The target is a T9SS C-terminal target domain-containing protein from Chitinophaga, possibly just one domain of it. The site spans strands, loops and a short helical stretch, mixing charged side chains with hydrophobic patches.

Target sequence: MYCWSLLFFIHINVTDMQQLPANKGRVRIQVPSLAFEQGTVQCTIYDAQQMPVRMIPLEAGHVRGVYTLQLASLPSGEYTVQVKGQQLAVKLEH

Starting antibody Fv: VH: EVKLEESGGGLVQPGGSMKLSCVASGFTNNIYIVNWVRQSPEKGLEWVAEIMILTSGDVTYYAESVKGRFTISSDKSKRSVYLQMNNLRAEDTGIYFCSLLVLDNDYWGQGTLVTVSS VL: QAVVTQESALTTSPGETVTLTCRSSTGAVDDSHYVNWVQEKPDHLFTGLIGGTDHRVPGVPARFSGSLIGDKAALTITGAQTDDEAIYFCALTIKNTMVFGGGTKLTVL

Structure prediction before any mutation:
Amino acid sequence: MYCWSLLFFIHINVTDMQQLPANKGRVRIQVPSLAFEQGTVQCTIYDAQQMPVRMIPLEAGHVRGVYTLQLASLPSGEYTVQVKGQQLAVKLEH
Amino acid sequence: EVKLEESGGGLVQPGGSMKLSCVASGFTNNIYIVNWVRQSPEKGLEWVAEIMILTSGDVTYYAESVKGRFTISSDKSKRSVYLQMNNLRAEDTGIYFCSLLVLDNDYWGQGTLVTVSS
Amino acid sequence: QAVVTQESALTTSPGETVTLTCRSSTGAVDDSHYVNWVQEKPDHLFTGLIGGTDHRVPGVPARFSGSLIGDKAALTITGAQTDDEAIYFCALTIKNTMVFGGGTKLTVL
């Protein structure tokens, strides 16, 4: 009983990713854990239907895990960004 | 309105200790960064320490000149960040500011004076 | 440790466009770094202007803009005003170390 409640809270409450302000046509995200990693990490962008529309290699080690995603070729709307098994809902505006 | 208030500065002898406080209000974000920065005529603005507040736990960084002597910490329930300063030296004299970074918005307090003198 | 270099002083006139620069001794400033611009007015009144290279802090006038130009960070004031006379600091964070420049004293005559 408590285990199911805990899993539910963990699923909806745990993320250290956030969207940062950005100029139109760009999405900026913060993934703090990437500040401490090395190498390339895959970032997958899903559309509102949860279909993968972009796969972007991120070079780890950016300060505070801040990344600018160049998504001008995608229509305005809501997307899901996935990095290292964590997901973030983002809004892209033109 | 985001507001920051530093406190705890004053006069202290070399080798002494002091604890600074920074209270931040006017925001609700769970991820934010607080820096301590000091200003002196000799060195201008000098970064001292950073605490990154995360849901998974805080991450701290220190300037090389203060490592082992200063400790940054937080009390999230009070939206407060502290700087414990030990083994103080004359070169630690300055006006100490806290700054808050939240969603790339950089806010500064008005500073608290620390004087380390015999 | 990186040394961050800014122009020591610049003079401009009301209505002119002026660009302040911020250079790192360790190489080009790019999007793997973090760039802040901060204004100082008397008496030690600091106001954050730009975070994340180009994000204007709410309440900061639109004449202030941040960018990367070549290998440097830049702060541009488009249409300077007399109350823009101040000292402007850049801060570069590289890996886990934040370093301030020496500040640029901007005079508006």

Every structure and binding outcome here is computed, not measured. Antibody residues are marked HC (heavy chain) or LC (light chain), and unmarked residues are the target's. Numbering is sequential along each chain.

HC Leu103 grazes the stretch from Gln18 to Pro21, and LC His55 rests on Pro21. Does HC L103I with LC H55Y weaken or strengthen binding?

Prediction: Weakens, greatly. HC Ile103 meets Leu20 and Pro21, and LC Tyr55 keeps Pro21, but HC Asp104 loses Leu20 and LC Tyr34 loses Val63. The new shapes may unsettle the wider fit.

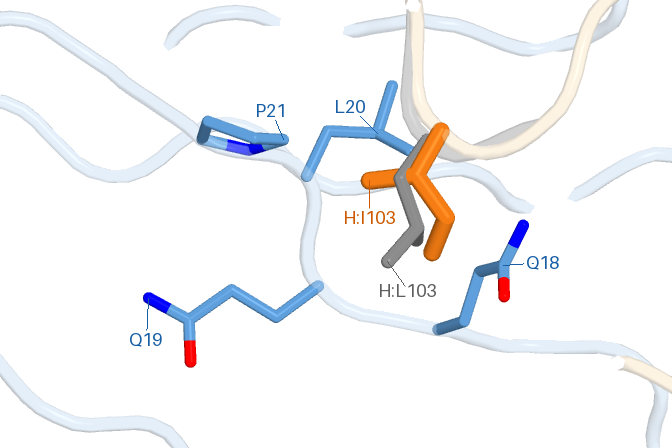
HC L103I beside Gln18 to Pro21, with the old side chain gray, the new one orange and target residues blue. Here and below, any dashes link polar atoms that lie close in one sampled model; the text goes by what most predictions agree on, which may be fewer bonds.

HC Ile31 lies against Asp16 and Gln18, HC Ile53 has no steady contact, and LC Ser32 touches His62 and bonds to Val63's backbone. What do HC I31R/I53T and LC S32K mean for binding?

Prediction: Reduced binding. HC Arg31 hydrogen-bonds to the backbone of Thr15 and Asp16 but leaves Gln18, possibly a poor trade. Contacts at the other two positions are unchanged.

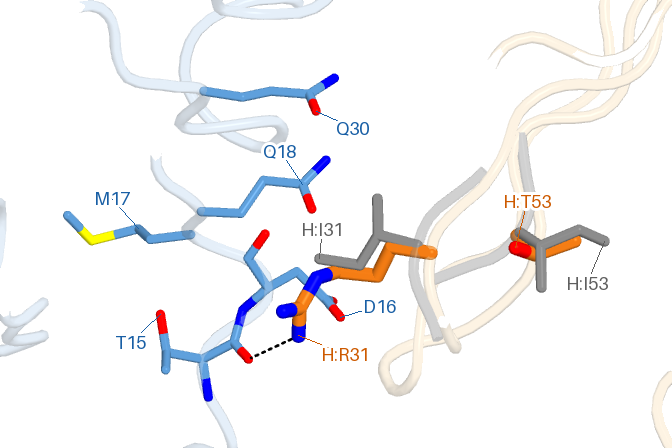
HC I31R/I53T with Thr15, Asp16 and Gln18.

HC Asp104 touches Leu20 and forms a salt bridge with Arg28, while LC Asp31's backbone bonds to His62. Up, down, or flat: binding after HC D104G and LC D31S?

Prediction: Flat. Glycine gives up the bridge, but LC Asp54 and the backbone of LC Gly52 pick up Arg28, perhaps compensating. LC Ser31 keeps the His62 bond. Neither replacement is carried forward.

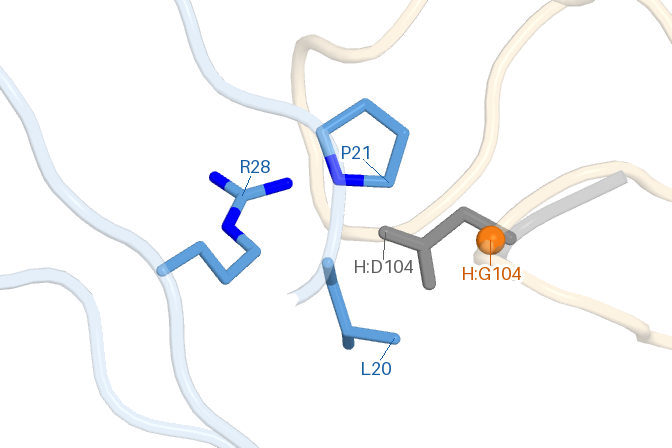
HC D104G beside Leu20, Pro21 and Arg28.

HC Ile33 leans on Arg64, and HC Leu103 only skims the target. Does HC I33Y/L103F weaken or strengthen binding?

Prediction: Weakens, sharply. HC Tyr33 keeps Arg64 and hydrogen-bonds to Gln30, and HC Phe103 meets Gln18 and Pro21. HC Asp104 loses Leu20, but the contacts, mostly gains, do not explain the drop.

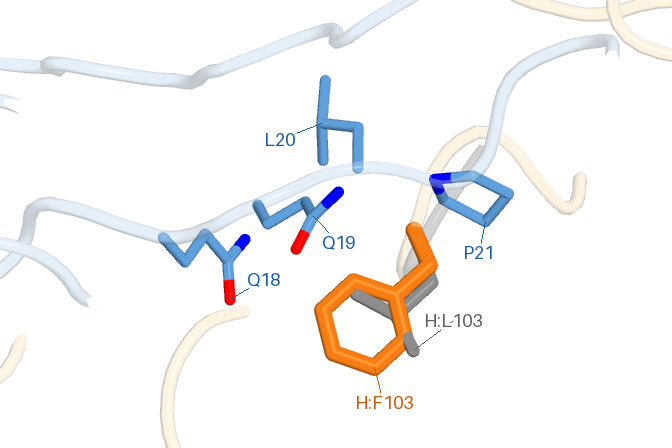
HC L103F beside Gln18 to Pro21.

LC Ser32 holds His62 and Val63, LC Gly52 brushes Arg28, and LC Thr93 touches Val63. What is the consequence of LC S32T/G52Q/T93N?

Prediction: Reduced binding. LC Gln52 reaches Arg28 and Val66, and LC Asn93 keeps Val63. LC Thr32 loses the backbone bond to Val63, which may outweigh the gains.

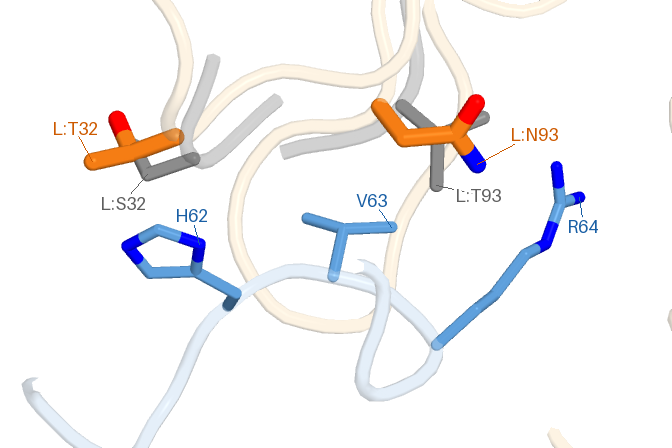
LC S32T/T93N beside His62, Val63 and Arg64.

HC Ile31 contacts Asp16 and Gln18, and LC Thr93 sits against Val63. Up, down, or flat: binding after HC I31R and LC T93S?

Prediction: Far down. HC Arg31 bonds to Thr15's backbone and touches Asp16, again leaving Gln18. LC Ser93 still meets Val63, though with a methyl group fewer it may cover that hydrophobic side chain less well.

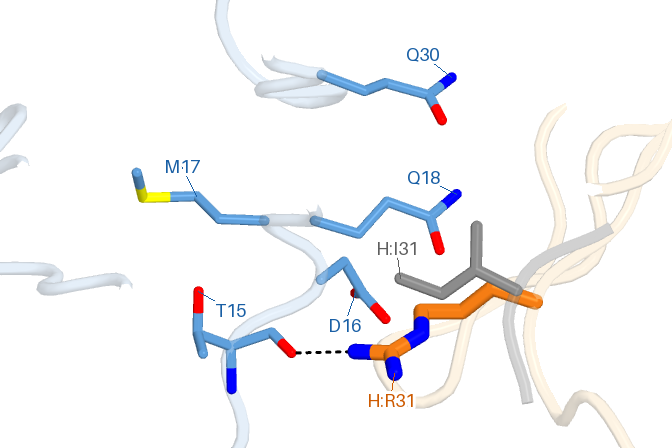
HC I31R among Thr15, Asp16 and Gln18.

With HC Ile31 on Asp16 and Gln18, and LC His55 on Pro21, does HC I31R plus LC H55N weaken or strengthen binding?

Prediction: Weakens. HC Arg31 now forms a salt bridge with Asp16, and LC Asn55 keeps Pro21. Although never tried alone, arginine seems to suit this spot less than a compact hydrophobic side chain does, even with its charge paired.

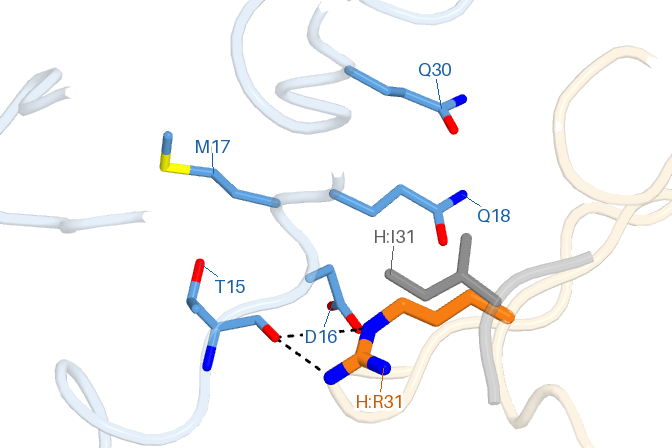
HC I31R with Asp16, Met17 and Gln30.

LC Tyr34 rests against Val63, and HC Ile31 against Asp16 and Gln18. How does binding respond to HC I31A and LC Y34V?

Prediction: Greatly reduced binding. No reliable arrangement of the complex emerges. Shrinking both side chains plausibly removes too much packing surface. The starting Fv remains the best design so far.

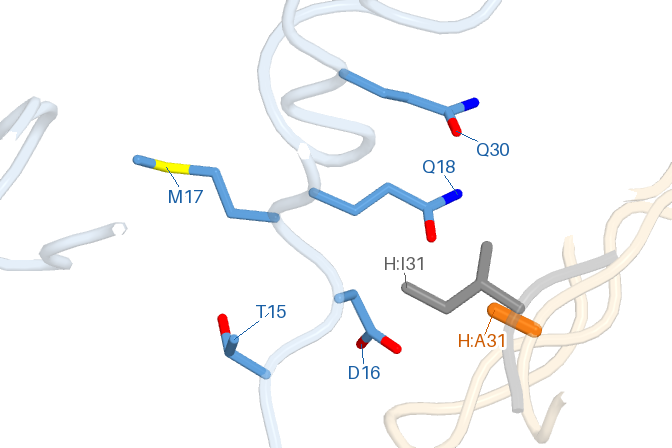
HC I31A with Asp16, Gln18 and Gln30.

HC Leu54 touches Asp16 and Pro32, while LC Tyr34 and LC Thr93 share Val63. Up, down, or flat: binding after HC L54S and LC Y34W/T93N?

Prediction: Up. This becomes the best design so far. HC Ser54 keeps Pro32 and hydrogen-bonds to Asp16, whose carboxylate probably prefers a hydroxyl to a greasy neighbour. The broad ring of LC Trp34 covers Arg64 and Val66, and LC Asn93 stays on Val63. HC Ile31 gains Met17, Gln30 and a backbone bond to Gln18, though HC Tyr61 leaves Phe36. No single replacement can take the credit.

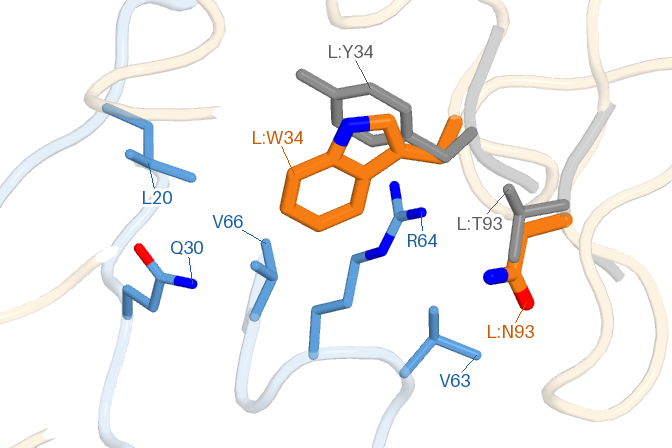
LC Y34W/T93N beside Val63, Arg64 and Val66, with the old binder overlaid on the new pose.

HC Ser54 and HC Thr55 hydrogen-bond to Asp16, and HC Asp104 engages Pro21 and Arg28. Does HC S54E/T55F/D104Q weaken or strengthen binding?

Prediction: Weakens, severely. The antibody cannot be placed with confidence. Likely causes are the lost hydroxyls, a negative charge beside Asp16 and a neutralised partner for Arg28.

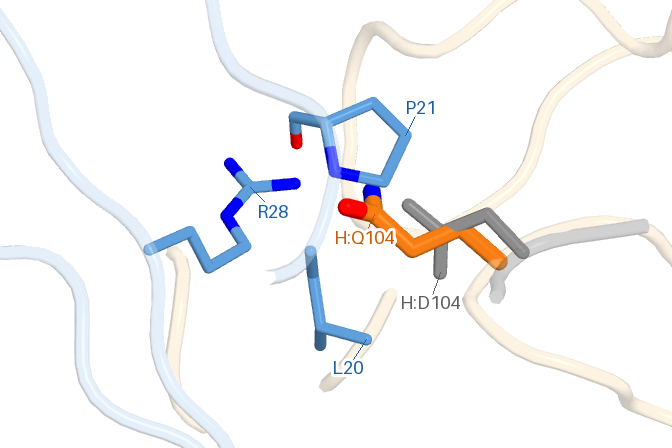
HC D104Q with Leu20, Pro21 and Arg28.

HC Asn35 scarcely reaches Arg64, HC Val59 meets Phe36, and LC His55 meets Pro21. What follows from HC N35E/V59W and LC H55Y?

Prediction: Much reduced binding. HC Glu35 pairs with Arg64, HC Trp59 spreads over Pro32, Ser33 and Phe36, and LC Tyr55 keeps Pro21. However, HC Ser56 loses Ser33 and Phe36, suggesting that the tryptophan crowds it out.

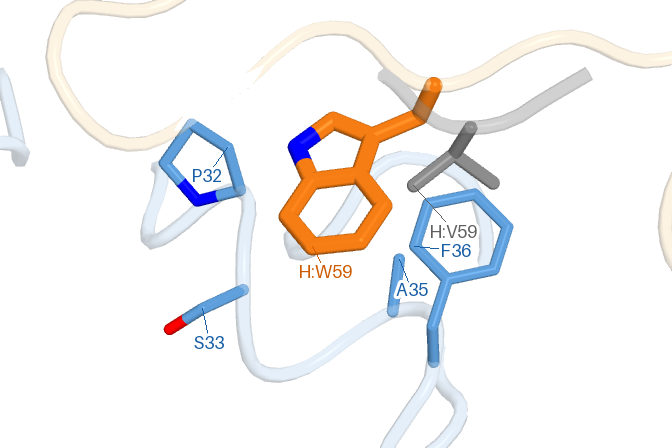
HC V59W beside Pro32, Ser33 and Phe36.

HC Thr55 and HC Ser56 grip Asp16 through backbone and side chain, while HC Leu101 grazes Arg64. Up, down, or flat: binding after HC T55M/S56T/L101P?

Prediction: Steeply down. There is no dependable pose to read. Methionine removes a hydroxyl that served Asp16, and proline may distort the third HC binding loop.

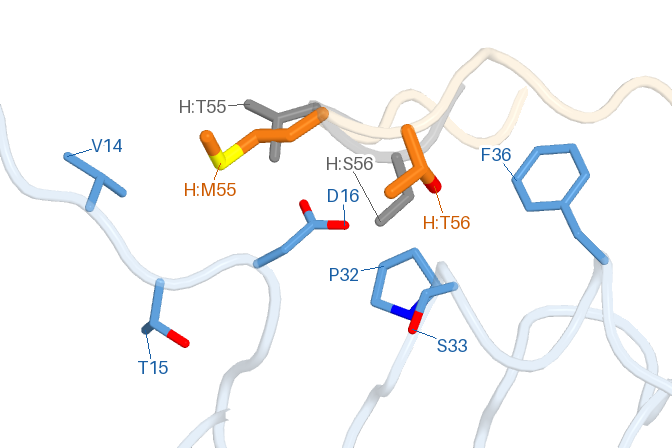
HC T55M/S56T with Asp16, Ser33 and Phe36.

HC Glu50 pairs with Arg64, HC Ser56 contacts Asp16, Ser33 and Phe36, and LC Asn93 touches Val63. Does HC E50N/S56I with LC N93D weaken or strengthen binding?

Prediction: Weakens, by a wide margin. HC Asn50 loses the Arg64 salt bridge, which LC Asp93 takes over. HC Ile56 presses on Asp16 without hydrogen bonding, probably a costly way to cover a charge.

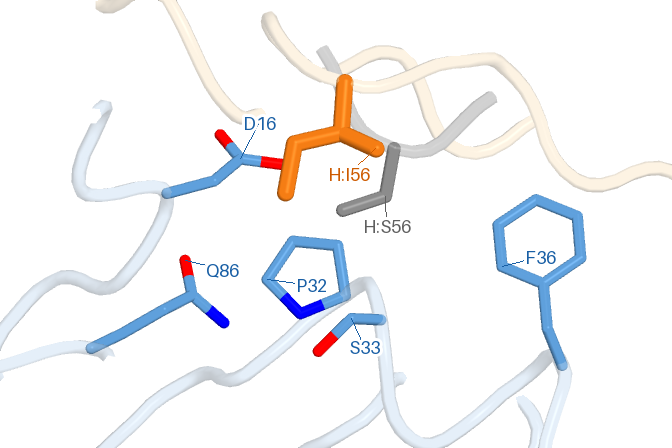
HC S56I beside Asp16, Ser33 and Phe36.

HC Met52 lies against Pro32 and Arg64, and LC Asn93 against Val63. What do HC M52Q and LC N93M do to binding?

Prediction: Enhanced binding. Both replacements join the best design so far. HC Gln52 keeps Arg64 but releases Pro32, while LC Met93 covers Val63 and Arg64. Flexible, nonpolar methionine may suit the valine and the arginine's hydrocarbon stem, though either replacement could be responsible.

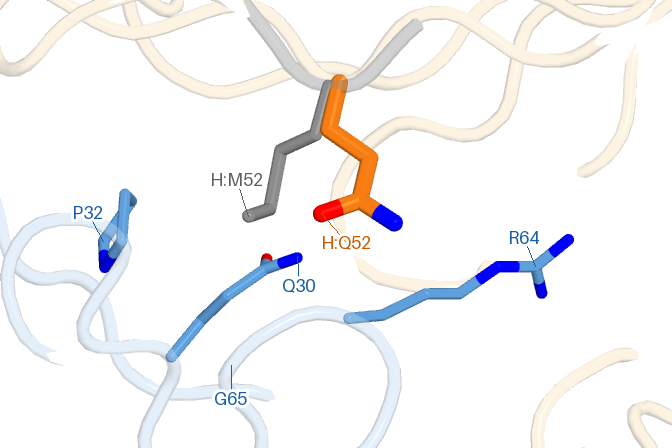
HC M52Q beside Gln30, Pro32 and Arg64.

HC Leu103 now touches Gln18, HC Asp104 holds Leu20, Pro21 and Arg28, and LC Met98 brushes Arg64. Up, down, or flat: binding after HC L103E/D104S and LC M98V?

Prediction: Down. All three new residues only skim the target. LC Asp31 picks up Arg28, apparently too little to offset the lost packing and salt bridge.

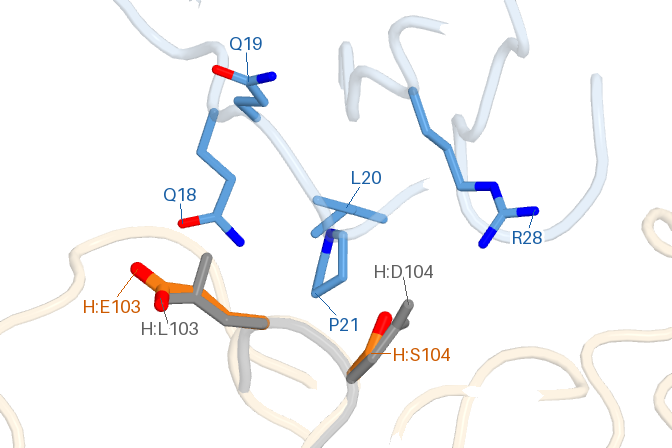
HC L103E/D104S beside Gln18, Leu20, Pro21 and Arg28.

The best design overall carries HC M52Q/L54S and LC Y34W/T93M. It is predicted to bind better than the start, with a confidently modelled interface.

Final sequence: VH: EVKLEESGGGLVQPGGSMKLSCVASGFTNNIYIVNWVRQSPEKGLEWVAEIQISTSGDVTYYAESVKGRFTISSDKSKRSVYLQMNNLRAEDTGIYFCSLLVLDNDYWGQGTLVTVSS VL: QAVVTQESALTTSPGETVTLTCRSSTGAVDDSHWVNWVQEKPDHLFTGLIGGTDHRVPGVPARFSGSLIGDKAALTITGAQTDDEAIYFCALMIKNTMVFGGGTKLTVL

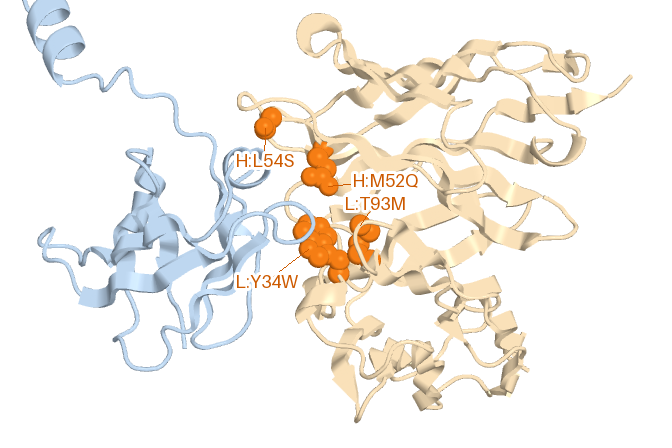
The final complex, target pale blue and binder pale orange, with side chains that differ from the start as orange spheres.

The predictions favor small hydroxyl-bearing residues at HC 54 to 56, clustered around Asp16, and isoleucine at HC 31 against Asp16 to Gln18, Gln30 and Pro32. Around Val63, Arg64 and Val66, they favor an acidic partner at HC 50, a broad aromatic at LC 34 and a flexible hydrophobe at LC 93, supported by HC Ile33 and HC Gln52. HC Leu103, HC Asp104 and LC His55 cover Gln18, Leu20 and Pro21. HC Asp104 also pairs with Arg28, although one variant gives that up without a predicted cost.

Because the replacements come in groups, the warnings are inferences. The predictions argue against arginine or alanine at HC 31, larger side chains at HC 54 to 56, and bulky aromatics at HC 33, HC 59, HC 103 or LC 55. They favor preserving the hydrogen bonds to Asp16 and the close packing nearby over simply adding salt bridges or bulk.